# Side-chain changes in a minibinder for a Nocardia protein

The target is a carboxypeptidase regulatory-like domain-containing protein from Nocardia.

Target sequence: MRRLIGMSVLGVGLLAIAQGAGVAGADPAPAGQGTLRVQAQMTGAEPYAVAGAQIGITTCAAGPMLTTLTTGPDGTAATNLPPGCYQAQFTSASGCEPKSSTSVKVDVVPAATQTADFKVSCA

Starting binder sequence: GLNVSLEEFEEFLREEMSPAQFEMFLELMRQRGGEAATARYMEKYQNNPESRERLERFLRRRRQ

Predicted structure:
């Protein structure tokens, strides 16, 4: 019950990182966390990046999104998260339809990057 | 929906998440309004039929 003392330091660190400051290759994830990366690409022989795709993140307990990632110009987004099982759920991309599973389970492990890949068809 | 207390819901999530994930959840709810945020999350949680079924199963087991 007295874990609050330790939590104040960890909680501040977790807060600062929860918004996906994990720009690829810039900074390592905080101690004990891993990186969940999402990628949205058009189907076809040359998969082009899809910016602006919205991917919701839950734990494997499902439920409402804990946070939402929006892919950037390279078709990717990332966030640092505590180890555990997560679901990445493709929710929308303007003018696009999903062509792969819209929910991908990802096991986040310390100091590693796990990628959920989404294929779409865009007008 | 279900007549579930916030304490019961948090016990459910503690079983469904890793310890580190549960601590993250608690901190997020604290940031978003504490118990009021947890209550809103719980209401939305019950709107998904599969999520509600998992919670119902937990409650049945707990009440014995």
């Amino acid at each position: 019950m007295r874990r609050l003392i330790g939590m104040s330091v960890l909680g501040v660190g977790l807060l600062a990182i929860a918004q996906g400051a994990g720009v690829a290759g810039a900074d390592p994830a905080p101690a004990g966390q891993g990186t969940l990366r999402v990628q949205a690409q058009m189907t076809g022989a040359e998969p082009y990046a899809v910016a602006g795709a919205q991917i919701g993140i839950t734990t494997c307990a499902a439920g409402p999104m804990l946070t939402t990632l929006t892919t950037g110009p390279d078709g990717t987004a990332a966030t640092n998260l505590p180890p555990g099982c997560y679901q990445a759920q493709f929710t929308s991309a303007s003018g696009c339809e999903p062509k792969s599973s819209t929910s991908v389970k990802v096991d986040v492990v310390p100091a590693a990057t796990q990628t959920a890949d989404f294929k779409v068809s865009c007008a | 929906g279900l007549n579930v207390s916030l304490e019961e819901f948090e016990e459910f999530l503690r079983e469904e998440m890793s310890p580190a994930q549960f601590e993250m959840f608690l901190e997020l709810m604290r940031q978003r309004g504490g118990e009021a945020a947890t209550a809103r999350y719980m209401e939305k949680y019950q709107n998904n039929p599969e999520s509600r079924e998992r919670l119902e199963r937990f409650l049945r087991r707990r009440r014995q």

All structures and binding changes described here are computational predictions, not experimental observations.

## Around target Pro64 and Thr59

The first candidate is Leu26Tyr/Tyr41Met. Binder Leu26 has no stable contact with the target, while Tyr41, in helix 3, lies against target Pro64 and Leu66 and hydrogen-bonds to the Pro64 backbone. Predicted affinity falls sharply, and no reliable bound structure emerges. Methionine lacks tyrosine's ring and hydroxyl, a plausible cause, though either change could contribute. The starting design remains the parent sequence, on which the next candidate is built.

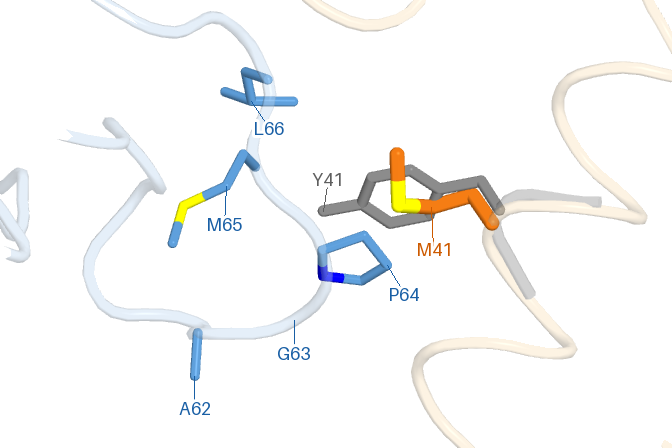
Tyr41Met is laid onto the earlier pose beside target Ala62 to Leu66, with the old side chain gray, the new one orange and target residues blue. Dashes in these pictures mark polar contacts in a single prediction; only those that persist from model to model count as bonds in the text.

Met17His/Lys44Arg changes a binder loop residue that touches target Thr59 and a helix 3 residue that touches target Pro64. The result is a large predicted gain, and this becomes the parent sequence. His17 keeps the Thr59 contact and adds a hydrogen bond, while Arg44 stays on Pro64. Nearby contacts rearrange: binder Met24 reaches target Leu66 instead of Tyr86, and binder Phe25 replaces Gln21 against Thr59. A polar partner may suit the threonine, but the two changes cannot be credited separately.

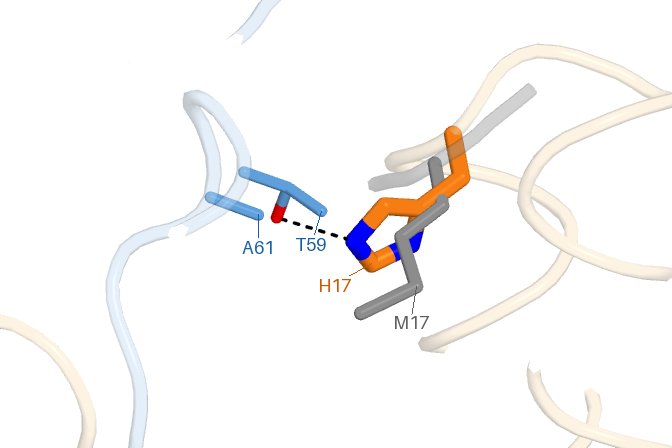
Met17His is shown with target Thr59 and Ala61.

His17Met/Arg54Gln replaces that histidine along with binder Arg54, which reaches from helix 4 to touch target Ala61 and hydrogen-bond to the Cys60 backbone. The candidate is predicted to bind much more weakly and is dropped. In a shifted pose, Met17 still touches Thr59, but Gln54 only grazes Ala61. Neither position keeps its hydrogen bond, which may account for the loss.

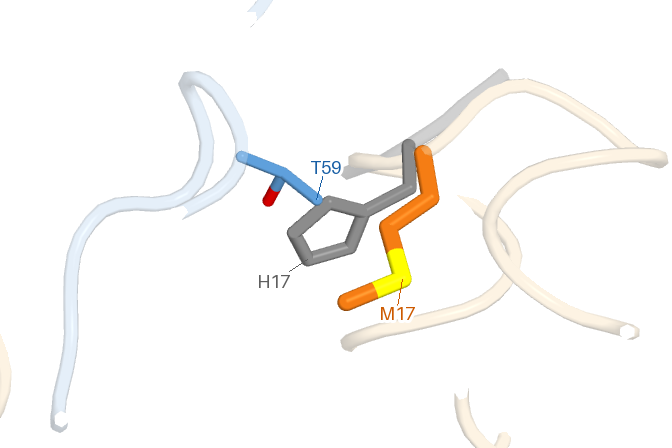
His17Met appears beside target Thr59, with the old binder laid onto the new pose.

Asn48Met changes a residue with no lasting target contact, in the loop between binder helices 3 and 4. Predicted affinity rises, and Met48 joins the parent sequence. The pose adjusts, and the methionine lies across target Gly63 and Pro64. A flexible nonpolar side chain plausibly suits this glycine and proline surface better than an amide does.

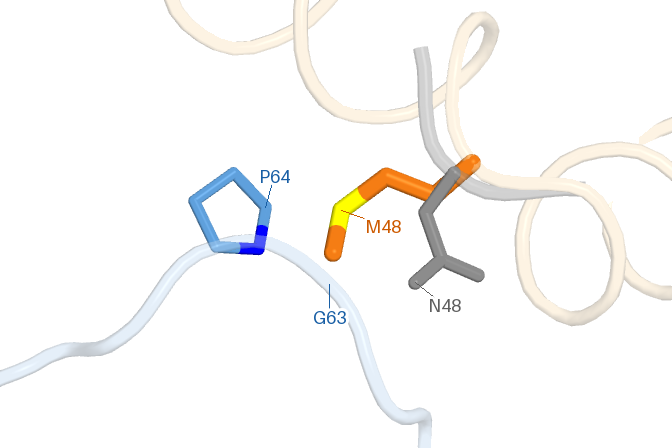
Asn48Met is shown with target Gly63 and Pro64.

Met48Thr puts a short, branched side chain in place of the one covering target Gly63 and Pro64. Predicted affinity is essentially unchanged, and the parent sequence keeps methionine. The pose shifts, and Thr48 makes no persistent contact. Methionine's packing is therefore dispensable here, and the preceding gain may owe something to removing asparagine or repositioning the loop.

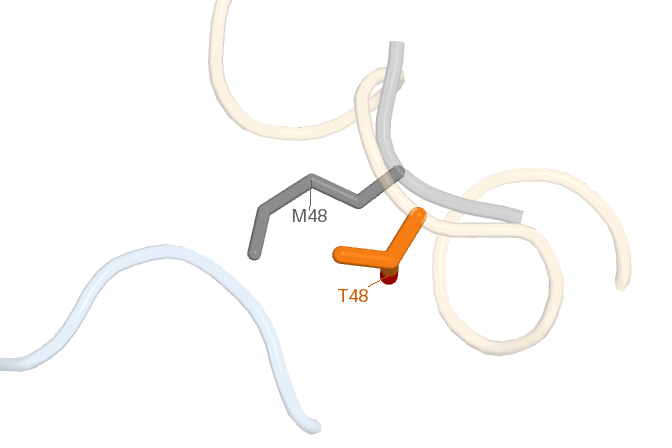
Met48Thr is shown with the old binder laid onto the new pose and no target residue near enough to draw.

## Binder helix 2 and target Pro82 to Tyr86

Next comes Gln21Met/Leu28Tyr. Binder Gln21 rests against target Gly84 and Tyr86 and hydrogen-bonds to the backbone of Cys85, all in a strand; binder Leu28 has no consistent contact in this parent sequence. The predicted effect is strongly negative, and the candidate is set aside without a dependable pose. Methionine resembles glutamine in size but lacks its hydrogen-bonding amide. That may matter, as may the added bulk at position 28.

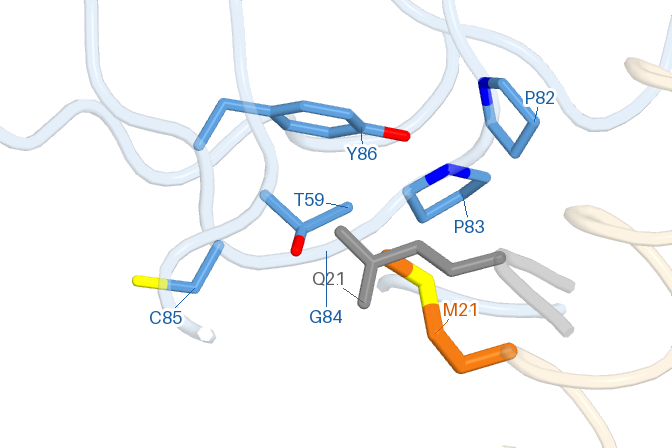
Gln21Met is shown with target Thr59 and Pro82 to Tyr86.

His17Ser/Met24Val alters the binder's hydrogen-bond partner for target Thr59 and the methionine that spans target Leu66 and Pro82. Predicted affinity falls steeply, so neither change is kept. The binder cannot be placed with confidence, leaving its new contacts unknown. Both replacements are shorter and may fail to reach their predecessors' partners. Valine also tends to be less favorable in a helix.

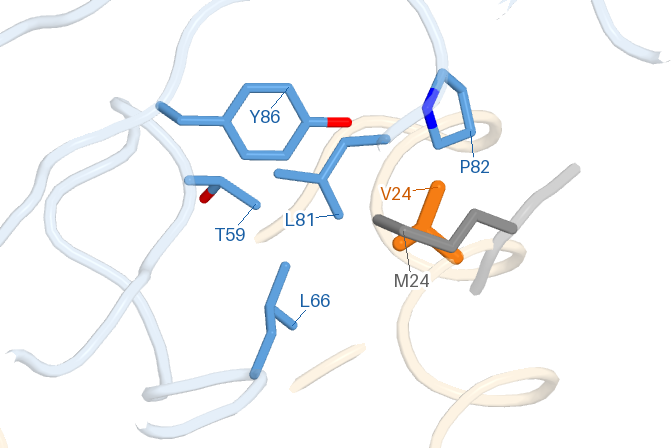
Met24Val is shown among target Thr59, Leu66, Leu81, Pro82 and Tyr86.

Ala20Trp/Gln21Tyr introduces neighboring aromatic rings. Binder Ala20 only brushes target Pro82 and Pro83, while Gln21 holds the bond to the target Cys85 backbone. A large predicted loss follows, and the parent sequence stays. There is no trustworthy pose to inspect, but the rings may crowd the target surface, and tyrosine is unlikely to reproduce the geometry of glutamine's hydrogen bond.

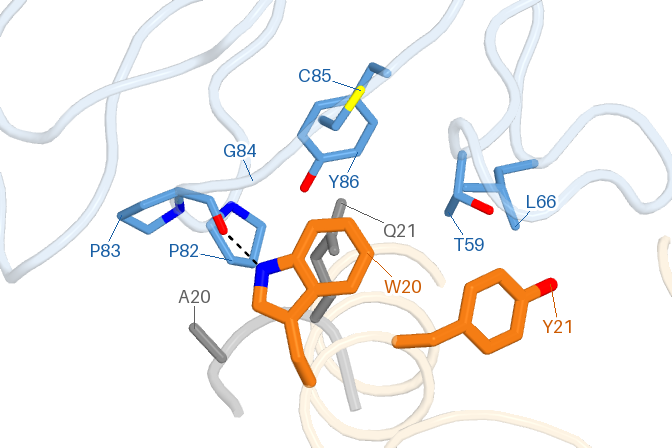
Ala20Trp/Gln21Tyr is shown with target Thr59, Leu66 and Pro82 to Tyr86.

## Binder helix 4 and the target loop around Ala62

In Phe25Ile/Glu50Asp, the outgoing binder phenylalanine contacts target Thr59 and Leu66, and the glutamate, in helix 4, contacts target Ala62. This candidate is predicted to bind more weakly and is not retained. Ile25 only skims the ring's former partners, and Asp50 loses hold of Ala62. Reduced reach is a likely explanation, although this pair alone cannot show where it matters.

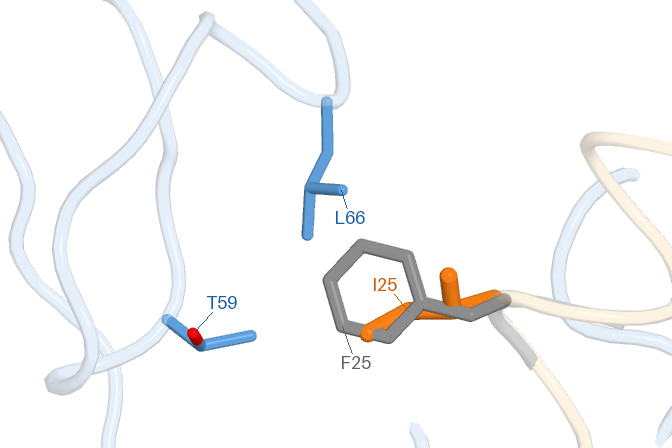
Phe25Ile appears with target Thr59 and Leu66, the old binder overlaid on the new pose.

Val4Ile/Arg54Ala pairs a change at binder Val4, which has no regular target contact, with removal of the arginine that engages target Cys60 and Ala61. Predicted affinity falls, and the parent sequence stands. Neither new residue settles against the target. Position 54 is the likelier cause, since alanine has no side-chain donor to offer the Cys60 backbone.

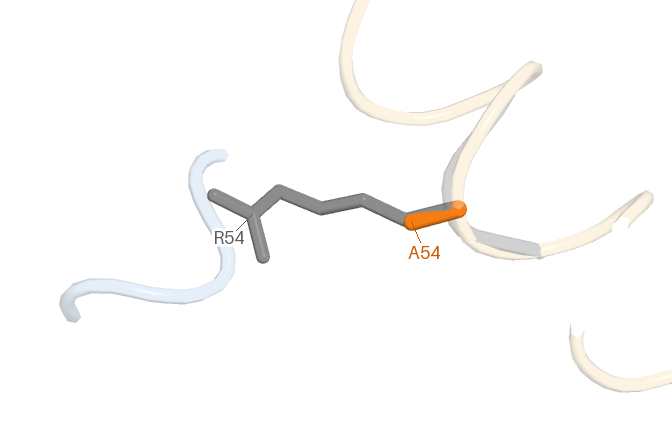
Arg54Ala is shown with the old binder laid onto the new pose and no target residue within drawing range.

Glu50Arg reverses the charge of the binder residue beside target Ala62. The predicted effect is about neutral, and Glu50 stays. The pose moves, and Arg50 finds no steady partner. Neither the negative charge nor the Ala62 contact seems essential, which points toward Phe25Ile as the more probable source of the loss in Phe25Ile/Glu50Asp.

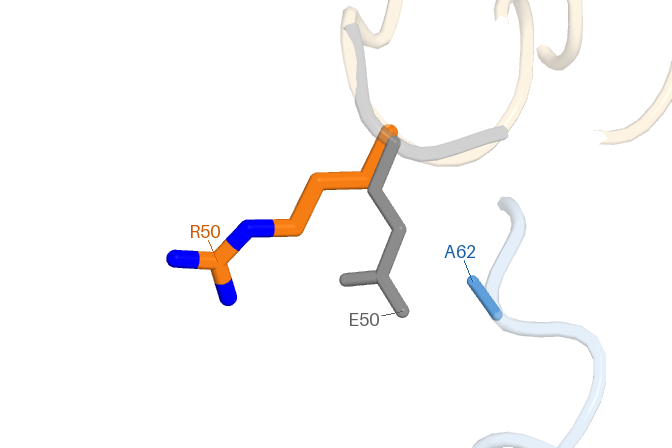
Glu50Arg is shown with target Ala62.

Met48Asn/Ser51Gly replaces the binder methionine on target Gly63 and Pro64, and the helix 4 serine that hydrogen-bonds to the Gly63 backbone. The predicted loss is large, and both changes are discarded. Asn48 scarcely reaches target Ala62, Gly51 makes no stable contact, and binder Arg44 and Tyr45 both come off Pro64. Beyond undoing the earlier gain at position 48, the pair removes a hydrogen bond, and glycine may loosen the helix.

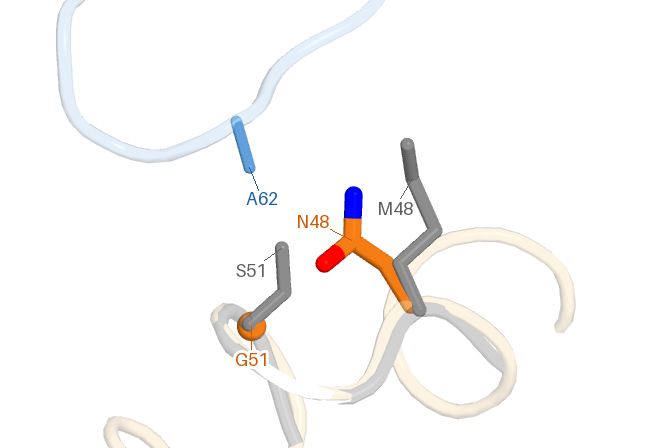
Met48Asn/Ser51Gly appears near target Ala62, with the old binder laid onto the new pose.

Met48Arg gives the binder a long, charged side chain where methionine covers target Gly63 and Pro64. The predicted effect is negative, so Met48 remains. In the altered pose, Arg48 touches Gly63 and hydrogen-bonds to its backbone but leaves Pro64, and binder Glu27 meets target Val12. Threonine gave up Pro64 without penalty, so the cost more likely comes from accommodating arginine's charge or bulk. An added hydrogen bond does not guarantee a predicted gain.

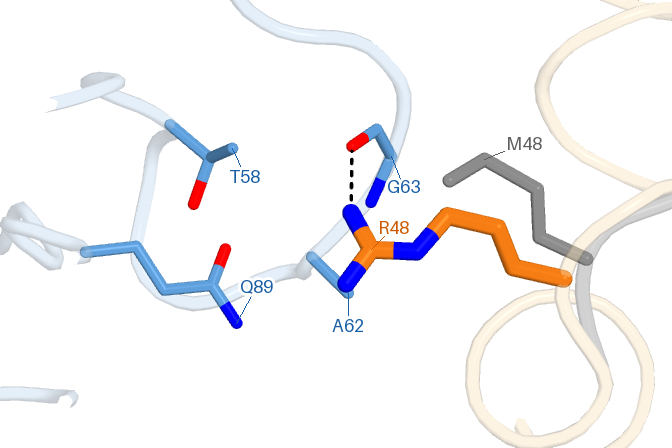
Met48Arg is shown with target Thr58, Ala62, Gly63 and Gln89, the old binder overlaid on the new pose.

## The target surface around Leu66 and the adjoining loop

His17Glu/Met24Trp changes the binder histidine bonded to target Thr59 and the methionine touching target Leu66 and Pro82. The candidate is predicted to bind more tightly and becomes the parent sequence. Glu17 preserves the Thr59 hydrogen bond and also touches target Ala61. Trp24 spreads across target Thr59, Leu66, Thr67, Leu81, Pro82 and Tyr86. Binder Gln21 regains Thr59, while binder Leu28 meets Leu66 and Arg32 bonds to its backbone. The broad indole ring probably fills this largely nonpolar patch better, though its effect is not separated from that of Glu17.

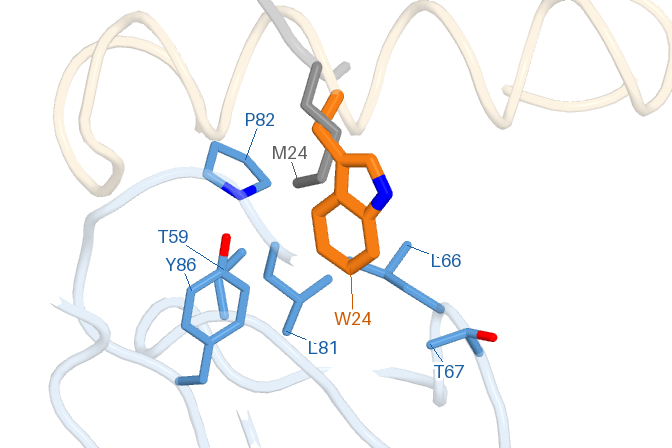
Met24Trp is shown among target Thr59, Leu66, Thr67, Leu81, Pro82 and Tyr86.

Glu16Arg/Tyr41Ser involves a binder helix 1 residue resting on target Ala61 and the tyrosine that engages target Pro64 and Leu66. Predicted affinity falls a long way, and the pair is rejected. Arg16 hydrogen-bonds to the Ala61 backbone, but Ser41 hardly reaches Pro64. The binder shifts, picking up other contacts along this target loop while losing the bond from its Ser18 to target Pro83. As with Tyr41Met, a second change clouds the cause, but serine's hydroxyl seems a poor substitute without the ring's reach and surface.

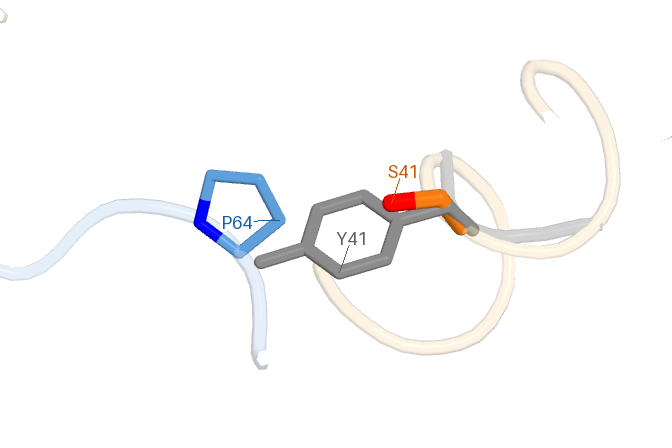
Tyr41Ser appears beside target Pro64, with the old binder laid onto the new pose.

Arg44Gly/Met48Ser shortens two binder residues that lie against target Pro64, with Met48 also covering Gly63. This gives a large predicted loss and is not carried forward. Neither replacement maintains a target contact, the pose changes, and binder Glu16 leaves target Ala61. Because the small threonine is tolerated at position 48, suspicion falls on Gly44, which removes packing and may destabilize helix 3. The changes could also compound each other.

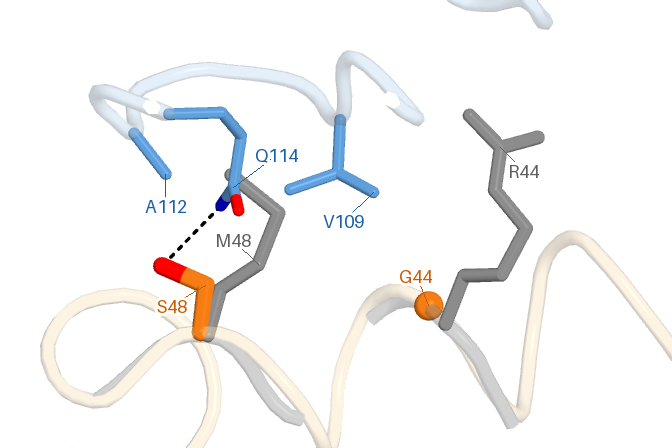
Arg44Gly/Met48Ser is shown with target Val109, Ala112 and Gln114, the old binder overlaid on the new pose.

Glu17Met/Glu27Arg replaces two binder glutamates. Glu17 bonds to target Thr59 and touches Ala61, whereas Glu27 has no settled contact. Predicted affinity holds roughly level, and the parent sequence is kept. Met17 touches Thr59 without a hydrogen bond, Arg27 remains unengaged, and binder Trp24 loses its Thr59 contact. The bond at position 17 thus looks less important than earlier candidates suggest, perhaps because Trp24 now supports this region, or because Arg27 offsets a loss.

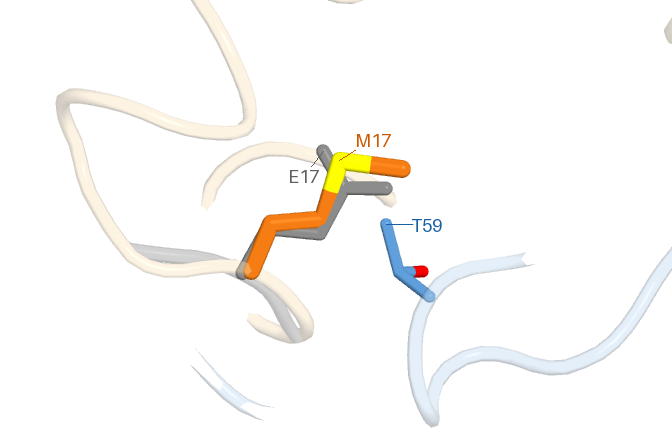
Glu17Met appears beside target Thr59, with the old binder laid onto the new pose.

Phe25Met exchanges the binder ring that now rests on target Leu66 for a flexible nonpolar chain. The candidate is predicted to bind more weakly, so Phe25 stays. Met25 still touches Leu66, and binder Arg44 gains a bond to the target Met65 backbone. However, binder Glu16, Ser18 and Trp24 lose their respective interactions with target Ala61, Pro83 and Thr59. Together with the isoleucine candidate, this suggests that the rigid ring helps seat the surrounding interface.

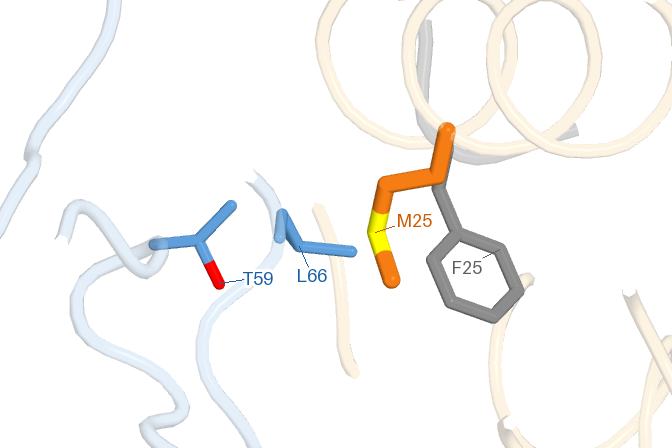
Phe25Met is shown with target Thr59 and Leu66.

## The whole interface

The best design overall carries Met17Glu/Met24Trp/Lys44Arg/Asn48Met. It is predicted to bind much more tightly than the starting design, and its interface is modelled with confidence.

Final binder sequence: GLNVSLEEFEEFLREEESPAQFEWFLELMRQRGGEAATARYMERYQNMPESRERLERFLRRRRQ

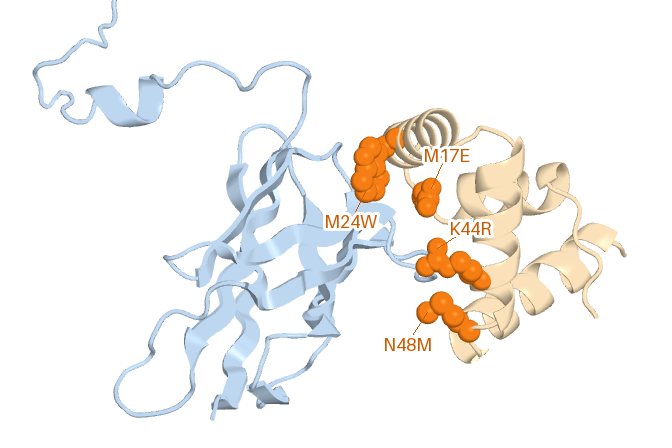
The final complex is shown with the target pale blue, the binder pale orange and the side chains that differ from the start as orange spheres.

The predictions favor a binder that covers the target's nonpolar patches and hydrogen-bonds to the exposed backbone around them. On binder helix 2, that means a broad aromatic residue, Trp24, over target Leu66, Leu81, Pro82 and Tyr86, supported by Phe25 and Leu28 against Leu66. Binder Gln21 supplies an amide for the target Cys85 backbone, while binder Ser18 and Arg32 bond to the backbone at target Pro83 and Leu66.

Along the target loop from Cys60 to Pro64, the favored binder has tyrosines at positions 41 and 45, combining packing with backbone hydrogen bonds, and a long side chain, Arg44, against Pro64. Binder Ser51 and Arg54 provide polar partners for the backbone of target Gly63 and Cys60. Binder position 17 suits histidine or glutamate beside target Thr59, although methionine does about as well as glutamate alongside Trp24 and Arg27. Position 48 favors methionine or threonine over asparagine or arginine, and position 50 accepts either glutamate or arginine.

The predictions argue against replacing the binder's rings at positions 25 and 41, putting large residues at 20 and 21 or otherwise giving up Gln21, shortening 24 or 54, and introducing glycine at 44 or 51. Most of these cautions rest on paired changes, so they are less certain than the preferences isolated at positions 25 and 48.